The starting design is a 125-residue nanobody directed at the chemotaxis protein CheX from an unclassified Ammoniphilus. Every structure and binding outcome described here comes from prediction, and none has been measured.

The target sequence is: MDEKIAPIIEGTLESISTIIPLPVSFQSPTWFKAPVHQKELGVLVSLTGDLHIRFILDGKMDTLCKLGESMFGMQLDNQMLESFAGELGNMIVGNLSTYLAGRGYVIDITPPTVMVGETKLYGFDQAVSIPFEMETIGQLNMVIIIDKD

The starting nanobody, numbered sequentially rather than by an antibody scheme, is: QVQLVESGGGSVQAGGSLRLSCVASGDTFIMYIAGWFRQAPGKEREGVAALFVGTGATYYADSVKGRFTVSLDNAKNTVYLQMNSLKPEDTALYYCAALRLRLSPGEPPRVQKYWGQGTQVTVSA

In silico complex, binder last:
């Protein structure tokens, strides 16, 4: 289990750097226990198959709005922001799944689930938090939950 | 190189319809977001419609909701904008844009926004 987490973390960092067309600074990954406590907006995307991993992209609505406007050049209303967040999660995890498929894993990606408002997510023992900062945009957090089985 | 080429612009009377097409060319890419922007004389370019490819969600500026429809034909790498019930205020140069993962041999993959050259739409009273 622990040996498999390192390539997942590394692949996640590479995927974020590939998908986000701005300089990204990562904080050190840290472990934490349930629950995941999301304040504003989060996106759950999962990998299934050879790996069972849940990814939660968590951040403030203002940060995601600025990022979406930077990436696509369109002002986002709340409904567009929710769809953009889902697509961003899909882009990051989708790109990671391609990286993992190149390493021999047979995996599928689930559709994104967008969580709006204050939310607590349970149903895991430990998760990894990877906060990242984007110049002039703000900070987002990627949470990685590796499901046992 | 990736190119976006718009077509389907022209002149039409108010209440008419036009269908814009945007053919994406270039090999080896993944499209994430596709959309249409427009620029009227003396105004800033504004977003008109967007399609989020992974989720299938579509979004429209308030000024065009219910009249315009954006769609994508993956087999033809073509983004469409169906414009119905056109008004003189829709007169503008219309641009196709796409946010894509560029996959070039020997270069790191990167997400990049691509623009077309534009196609003119003119709506007379």
């Amino acid at each position: 289990m622990d040996e498999k987490i390192a390539p997942i973390i590394e692949g996640t960092l590479e995927s974020i750097s590939t998908i986000i067309p701005l300089p990204v600074s990562f904080q050190s990954p840290t472990w934490f226990k349930a629950p995941v406590h999301q304040k504003e907006l989060g996106v759950l995307v999962s990998l299934t198959g050879d790996l069972h991993i849940r990814f939660i992209l968590d951040g403030k609505m203002d940060t995601l709005c600025k990022l979406g406007e930077s990436m696509f050049g369109m002002q986002l209303d709340n409904q567009m922001l929710e769809s953009f967040a889902g697509e961003l999660g899909n882009m990051i995890v989708g790109n990671l799944s391609t990286y993992l498929a190149g390493r021999g894993y047979v995996i599928d990606i689930t559709p994104p689930t967008v969580m709006v408002g204050e939310t607590k997510l349970y149903g895991f023992d430990q998760a990894v938090s990877i906060p990242f900062e984007m110049e002039t945009i703000g900070q987002l957090n990627m949470v990685i939950i590796i499901d046992k089985d | 190189q990736v190119q976006l080429v718009e077509s389907g612009g022209g002149s039409v009377q108010a209440g008419g319809s036009l269908r814009l097409s945007c053919v994406a060319s270039g090999d080896t890419f993944i499209m994430y977001i596709a959309g249409w922007f427009r620029q009227a004389p003396g105004k800033e370019r504004e977003g008109v419609a967007a399609l989020f490819v992974g989720t299938g969600a579509t979004y429209y500026a308030d000024s065009v909701k219910g009249r315009f429809t954006v769609s994508l034909d993956n087999a033809k790498n073509t983004v469409y904008l169906q414009m119905n019930s056109l008004k003189p205020e829709d007169t503008a140069l219309y641009y196709c844009a796409a946010l894509r993962l560029r996959l070039s041999p020997g270069e790191p993959p990167r997400v990049q926004k691509y623009w077309g050259q534009g196609t003119q739409v003119t709506v007379s009273a």

The nanobody sits on a largely helical surface rich in methionine and phenylalanine. From CDR1, Y32 lies against target I19 and M91, and I33 against F72 and F84. Framework residue F37 covers the target's F72, G73 and M74. In CDR2, A50 touches target F72 and M74, F52 meets F84 and E87, and Y59 rests on M80, while G54 and T55 hydrogen-bond to E87 through their backbones. CDR3 places L99 on target M71, V111 by T18 and I19, and K113 at F72. Each candidate is made from, and compared with, the best design so far, which I call the incumbent.

The first candidate combines Y32N, at the tyrosine on target I19 and M91, with A50V, at the alanine on F72 and M74. According to the prediction, it binds far worse than the incumbent. No reliable pose emerges. Asparagine may be a poor partner for hydrophobic neighbours, or valine may crowd its site, but the two effects cannot be separated.

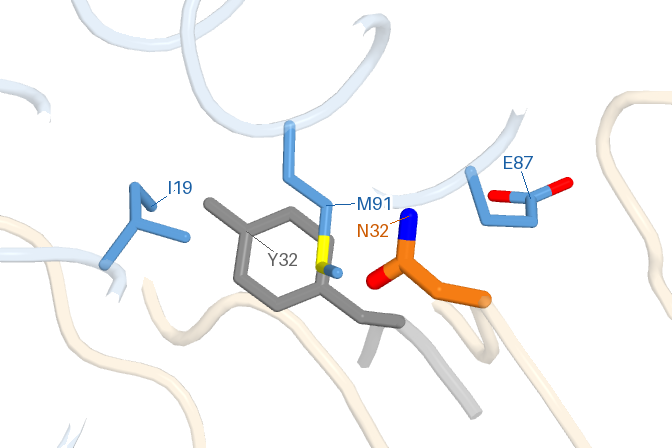
Binder substitution Y32N beside target I19, E87 and M91, with the old side chain gray, the new one orange and the target's residues blue. Here and below, any dashes link polar atoms that lie close in one sampled model; the text goes by what most predictions agree on, which may be fewer bonds.

A50P changes that same alanine, while K113G removes the lysine that lies against target F72 and hydrogen-bonds to its backbone. The pair is likely to be very detrimental to binding. Again the model cannot place the nanobody with confidence. Proline could distort the strand and glycine leaves no side chain to reach F72, so either might be responsible.

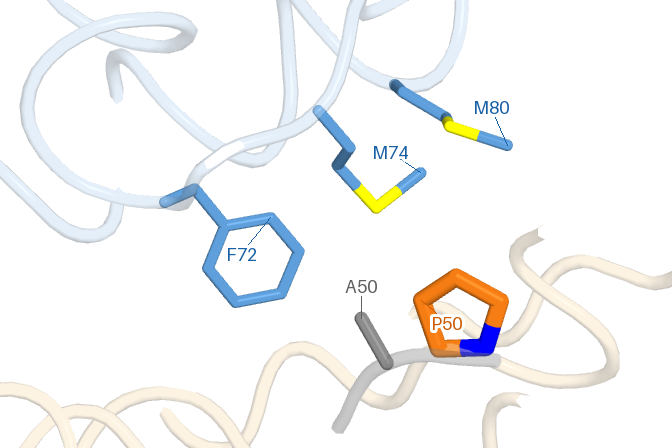
A50P with target F72, M74 and M80.

V111A trims the CDR3 valine that touches target I19 and makes a backbone-to-backbone hydrogen bond with T18. Its predicted affinity is seemingly far lower than the incumbent's, and it has no dependable pose. Alanine can make the same backbone bond, so I suspect the valine's branched side chain helps seat the loop against I19.

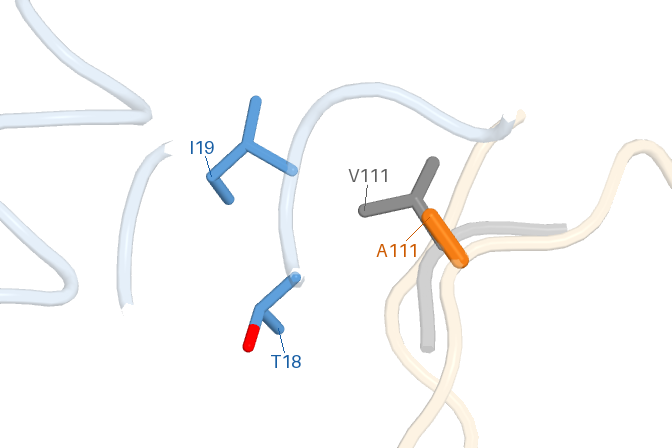
V111A, laid onto the earlier design's pose, with target T18 and I19.

G54D puts an acid in place of the CDR2 glycine whose backbone bonds to target E87. Honestly, the prediction looks like a wash, and the incumbent stays. The aspartate hydrogen-bonds to target N90 but brings its negative charge close to E87, and binder T55 loses its contact with P112. The gain and the costs may roughly cancel.

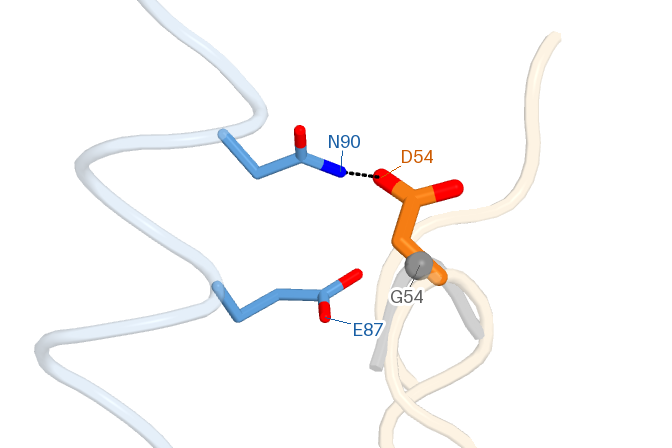
G54D with target E87 and N90.

The next candidate pairs G54S, at the glycine by target E87, with V111A, at the valine by T18 and I19. The model has it binding worse than the incumbent. S54 hydrogen-bonds to E87 and A111 keeps both of the valine's contacts, but the pose shifts. Binder G47 and P109 gain hydrogen bonds, while F37 leaves target M74, T55 leaves P112 and L99 leaves M71. The setback is milder than with V111A alone, so serine may partly compensate.

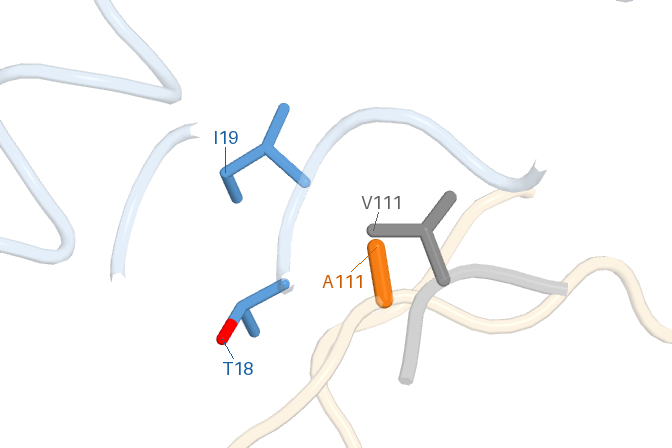
V111A with target T18 and I19.

K113R exchanges one base for another at the CDR3 position that rests on target F72 and bonds to its backbone. It is predicted to benefit binding, and R113 is carried forward in the new incumbent. Arginine makes the same contacts as lysine, so these do not explain the gain. Its flat guanidinium group, with several hydrogen-bond donors, may simply fit the site better.

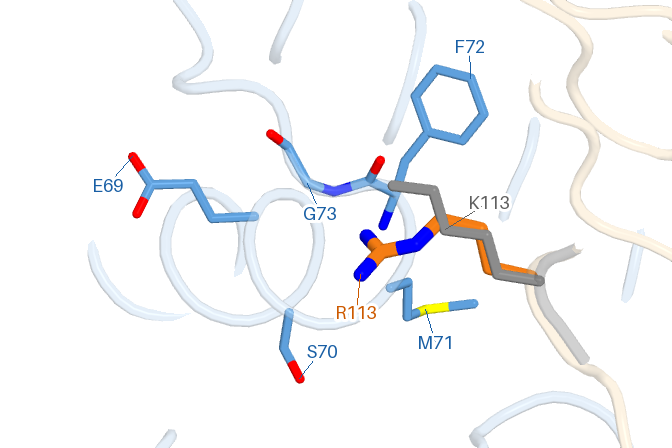
K113R with target E69, S70, M71, F72 and G73.

F52R replaces the CDR2 phenylalanine, which now lies across target M80, S83, F84 and E87, and V111N replaces the valine at T18 and I19. Computed affinity falls far below the incumbent's. No convincing pose is found. Both substitutions put polar groups where hydrophobic ones were packed, and any attraction between arginine and E87 apparently cannot make up for that.

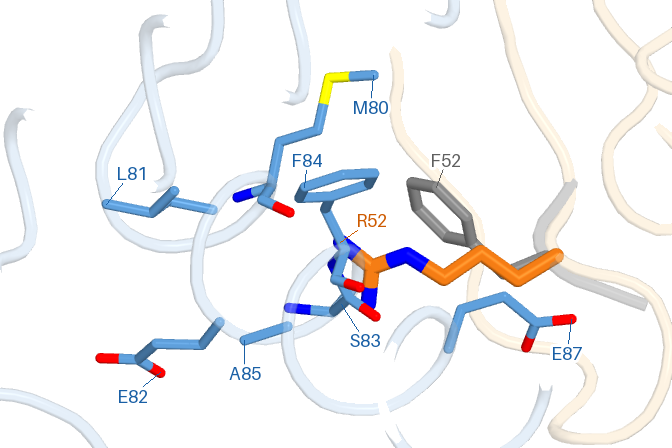
F52R, laid onto the earlier design's pose, with target M80 through A85 and E87.

T55L alters the CDR2 threonine that touches target P112 and bonds to E87 through its backbone, and R110K alters a CDR3 arginine that only grazes T18. In the model this looks like an improvement, and both join the incumbent. L55 keeps the backbone bond and spreads over target S83, G86, E87 and P112, plausibly because G86, having no side chain, leaves room on the helix. K110 hydrogen-bonds to the backbone of target S17 and I20 and lies against P21. Binder Y59 gives up a contact with M74. Both new residues add contacts, so neither can take sole credit.

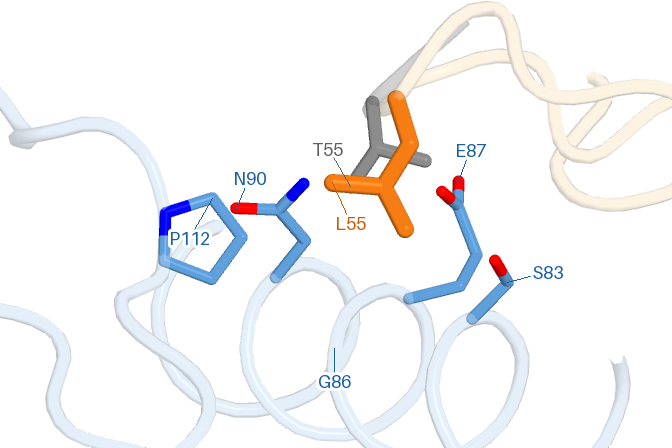
T55L with target S83, G86, E87, N90 and P112.

R113A cuts back the arginine that lies on target F72 and bonds to its backbone. The prediction is for much weaker binding than the incumbent's. Alanine only brushes target M71, and although binder I33 picks up E87, F37 loses G73 and A50 loses M74. This single substitution suggests that the long side chain also steadies the neighbouring contacts along that target loop.

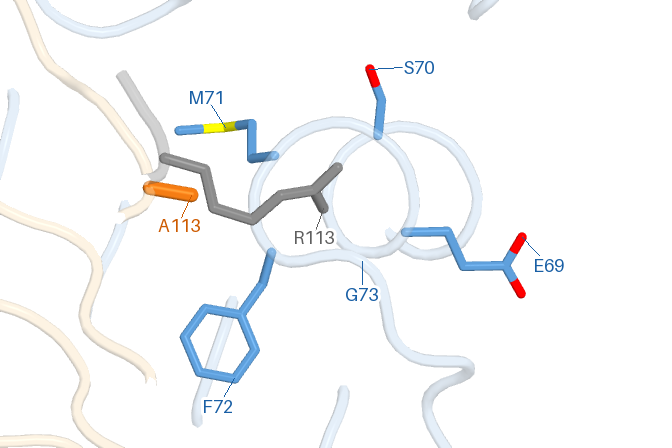
R113A with target E69, S70, M71, F72 and G73.

Y32I and I33Y swap two CDR1 neighbours, the tyrosine on target I19 and M91 and the isoleucine on F72 and F84. The swap is likely detrimental to binding. I32 keeps only M91, while Y33 lies on M71 and F72 and bonds to the M71 backbone. The pose shifts, with some new contacts, but binder F37 and A50 both come off M74. The original order seems to match the surface better, since it also reaches I19 and F84.

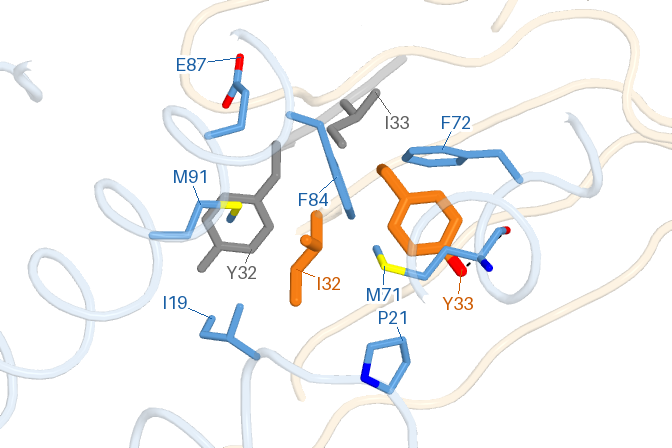
Y32I and I33Y with target I19, P21, M71, F72, F84, E87 and M91.

A34Y and G35I enlarge two small CDR1 residues that each make only glancing contact with target F72. The modelled affinity is far lower than the incumbent's. I35 does reach F72, as does binder F52, but Y34 finds no steady partner. Meanwhile I33 loses target F84, and F37 loses G73 and M74. The added bulk probably disturbs a face that already fits closely.

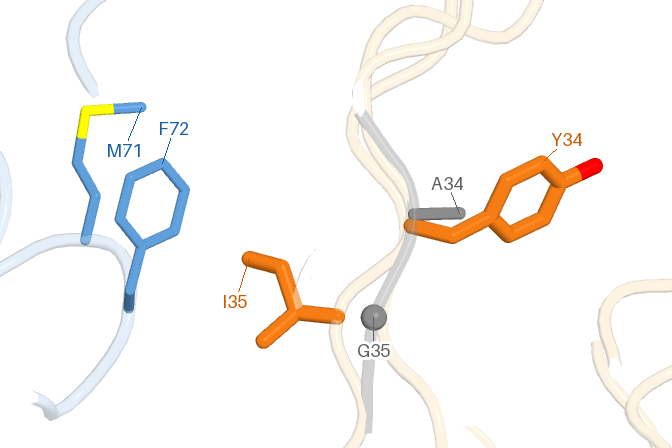
A34Y and G35I with target M71 and F72, the old binder laid onto the new pose.

A50Q changes the alanine now touching target M74, and L99T changes the CDR3 leucine on M71 and F72. Frankly, the computed result looks like a large step backward. Q50 meets target M80 instead, T99 only skims M91, and binder I33 and F37 lose F84 and G73 respectively. Both replacements are more polar, which presumably suits this greasy patch poorly.

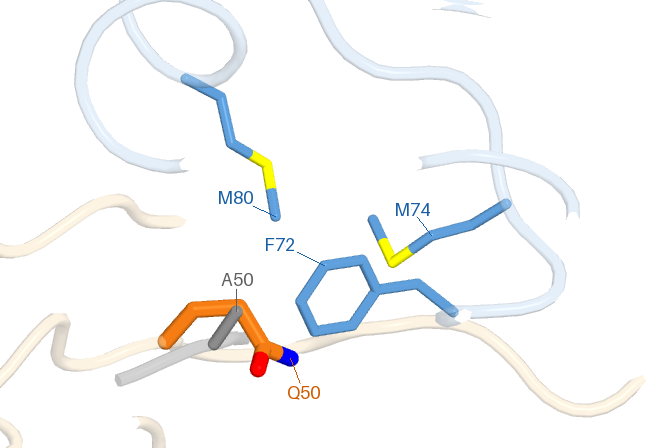
A50Q with target F72, M74 and M80.

Y59E replaces the CDR2 tyrosine, which by now lies along target Q79, M80 and S83 and hydrogen-bonds to S83 and the Q79 backbone. With it comes A98D, at a CDR3 alanine that hardly touches F72. According to the prediction, this candidate binds better, and it becomes the incumbent with both substitutions. E59 keeps the packing and the S83 bond, while D98 remains marginal. Framework K65 gains a hydrogen bond to target Q79, although binder D62 approaches the like-charged D77 and F52 loses M80. The glutamate may help position K65, but a contribution from D98 cannot be excluded.

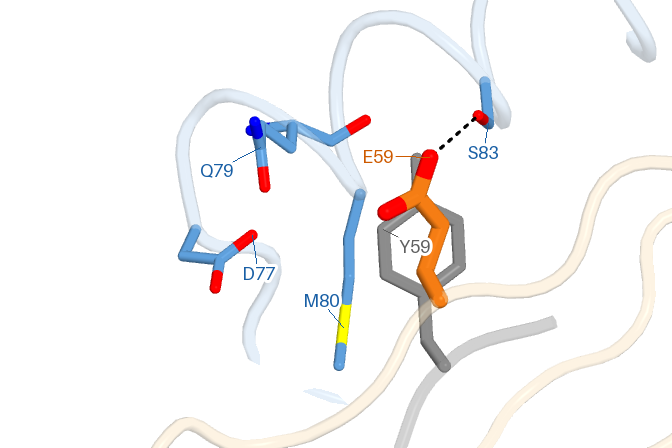
Y59E with target D77, Q79, M80 and S83.

G54H adds a ring at the glycine bonded to target E87, and E59S shortens the glutamate along Q79, M80 and S83. Together they are expected to harm binding severely. H54 keeps the backbone bond and adds packing and another hydrogen bond to E87. However, S59 retains only M80, and binder K65 loses its bond to Q79. Serine may be too short, though the histidine could carry a cost of its own.

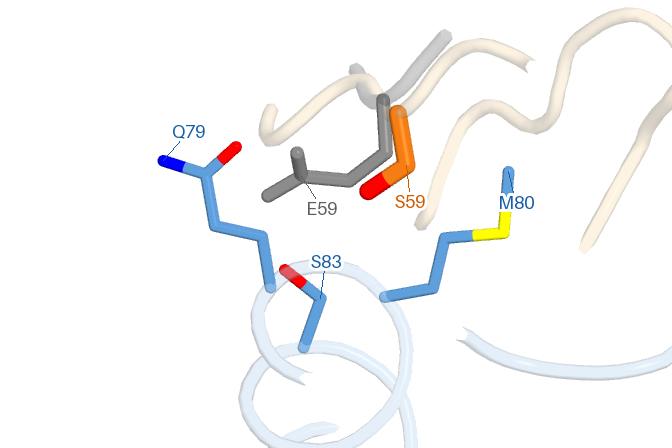
E59S with target Q79, M80 and S83.

G54K and E59Q revisit the same glycine at target E87 and the same glutamate at Q79, M80 and S83. Predicted affinity is far below the incumbent's. K54 keeps the backbone bond and lies against E87 and N90, while Q59 touches Q79 and M80 and bonds to S83 and the Q79 backbone. These contacts do not account for so large a drop. Losing the charge at 59 or adding bulk at 54 could each matter.

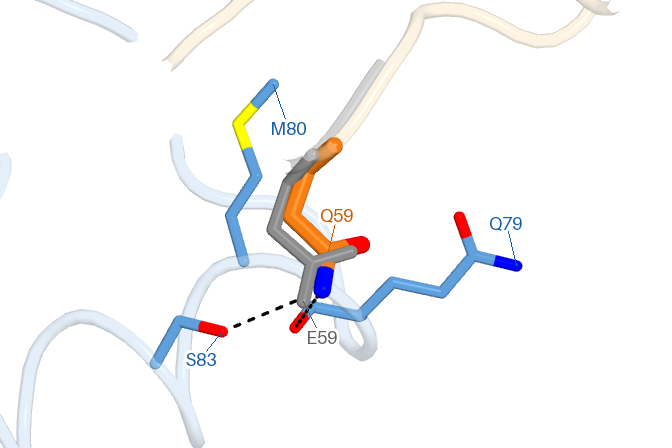
E59Q with target Q79, M80 and S83.

V53A trims a CDR2 valine at the fringe of target E87, and E59Y returns the glutamate along Q79, M80 and S83 to tyrosine. This looks like a step backward in the model. Y59 recovers its earlier contacts and binder F52 regains M80, but L55 no longer packs against E87. Since D98 is still present, the result is consistent with glutamate being preferred at 59, although V53A clouds the comparison.

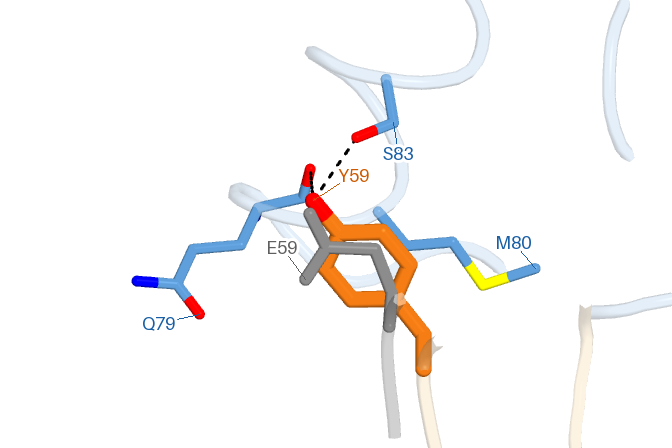
E59Y with target Q79, M80 and S83.

L99F enlarges the leucine on target M71, while R113L replaces the arginine that rests on F72 and bonds to its backbone. The model predicts far worse binding than the incumbent's. F99 reaches both M71 and F72, but L113 only grazes M71. Binder F37 loses G73 and A50 loses M74, just as with R113A, which points to the missing arginine as the likelier cause.

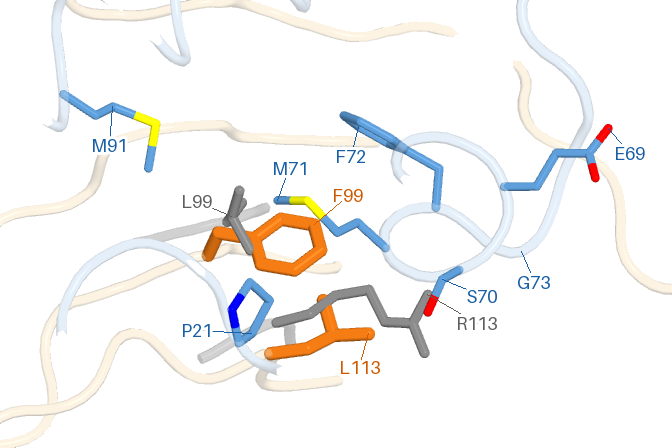
L99F and R113L with target P21, E69, S70, M71, F72, G73 and M91.

Y32M replaces the tyrosine on target I19 and M91, and A34I enlarges the alanine at the edge of F72. The combination is likely to be highly detrimental to binding. It gives no trustworthy pose. Earlier candidates that removed Y32 or enlarged A34 also fared poorly, but always with a second substitution, so the blame remains uncertain.

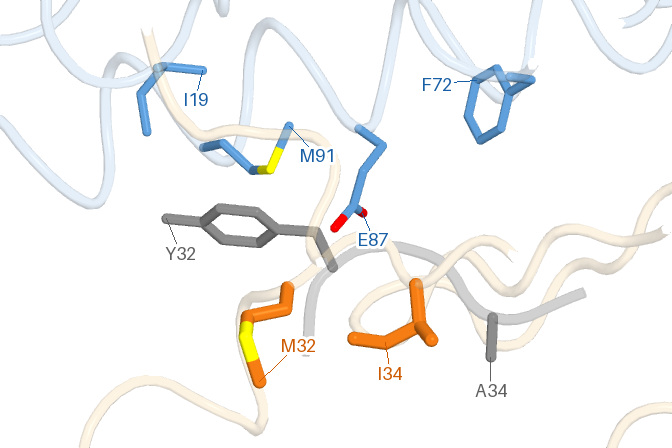
Y32M and A34I with target I19, F72, E87 and M91.

The best design overall carries T55L, Y59E, A98D, R110K and K113R. It has a confidently modelled interface and is predicted to bind far better than the start.

Its sequence is: QVQLVESGGGSVQAGGSLRLSCVASGDTFIMYIAGWFRQAPGKEREGVAALFVGLGATEYADSVKGRFTVSLDNAKNTVYLQMNSLKPEDTALYYCADLRLRLSPGEPPKVQRYWGQGTQVTVSA

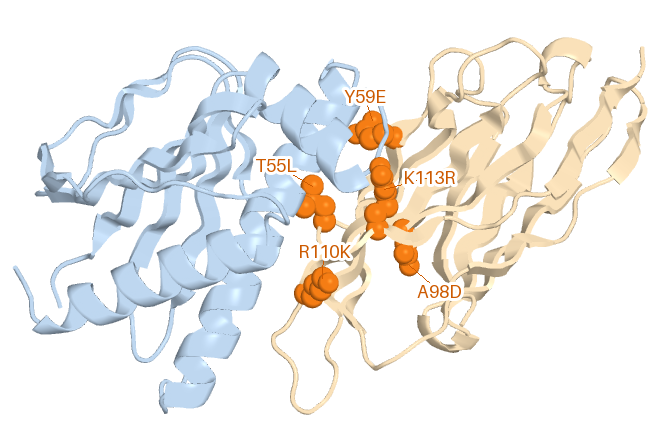
The whole final complex, with the target pale blue, the binder pale orange and the side chains that differ from the start as orange spheres.

For this target, the predictions favor a close hydrophobic fit over M71, F72, M74 and F84, supplied by binder I33, F37, A50, F52 and L99, with Y32 and V111 covering target I19. The clearest single preference is at binder position 113, where a long hydrogen-bond donor should reach the target's F72 backbone, and arginine does better than lysine. Along the target helix from Q79 to E87, the favored arrangement is backbone bonds from binder G54 and L55 to E87, the leucine reaching P112, E59 bonded to S83 and K65 bonded to Q79. The support for L55 and E59 comes from paired substitutions, and their companions K110 and D98 are not among the main contacts of the final model.

The predictions argue against shortening binder 111 or 113 and, less directly, against replacing Y32, adding bulk at 34, 35 or 50, or putting polar side chains on the hydrophobic patch. New contacts alone are a poor guide, since several candidates gain some while losing their hold on the target's G73 or M74, and are predicted to bind worse.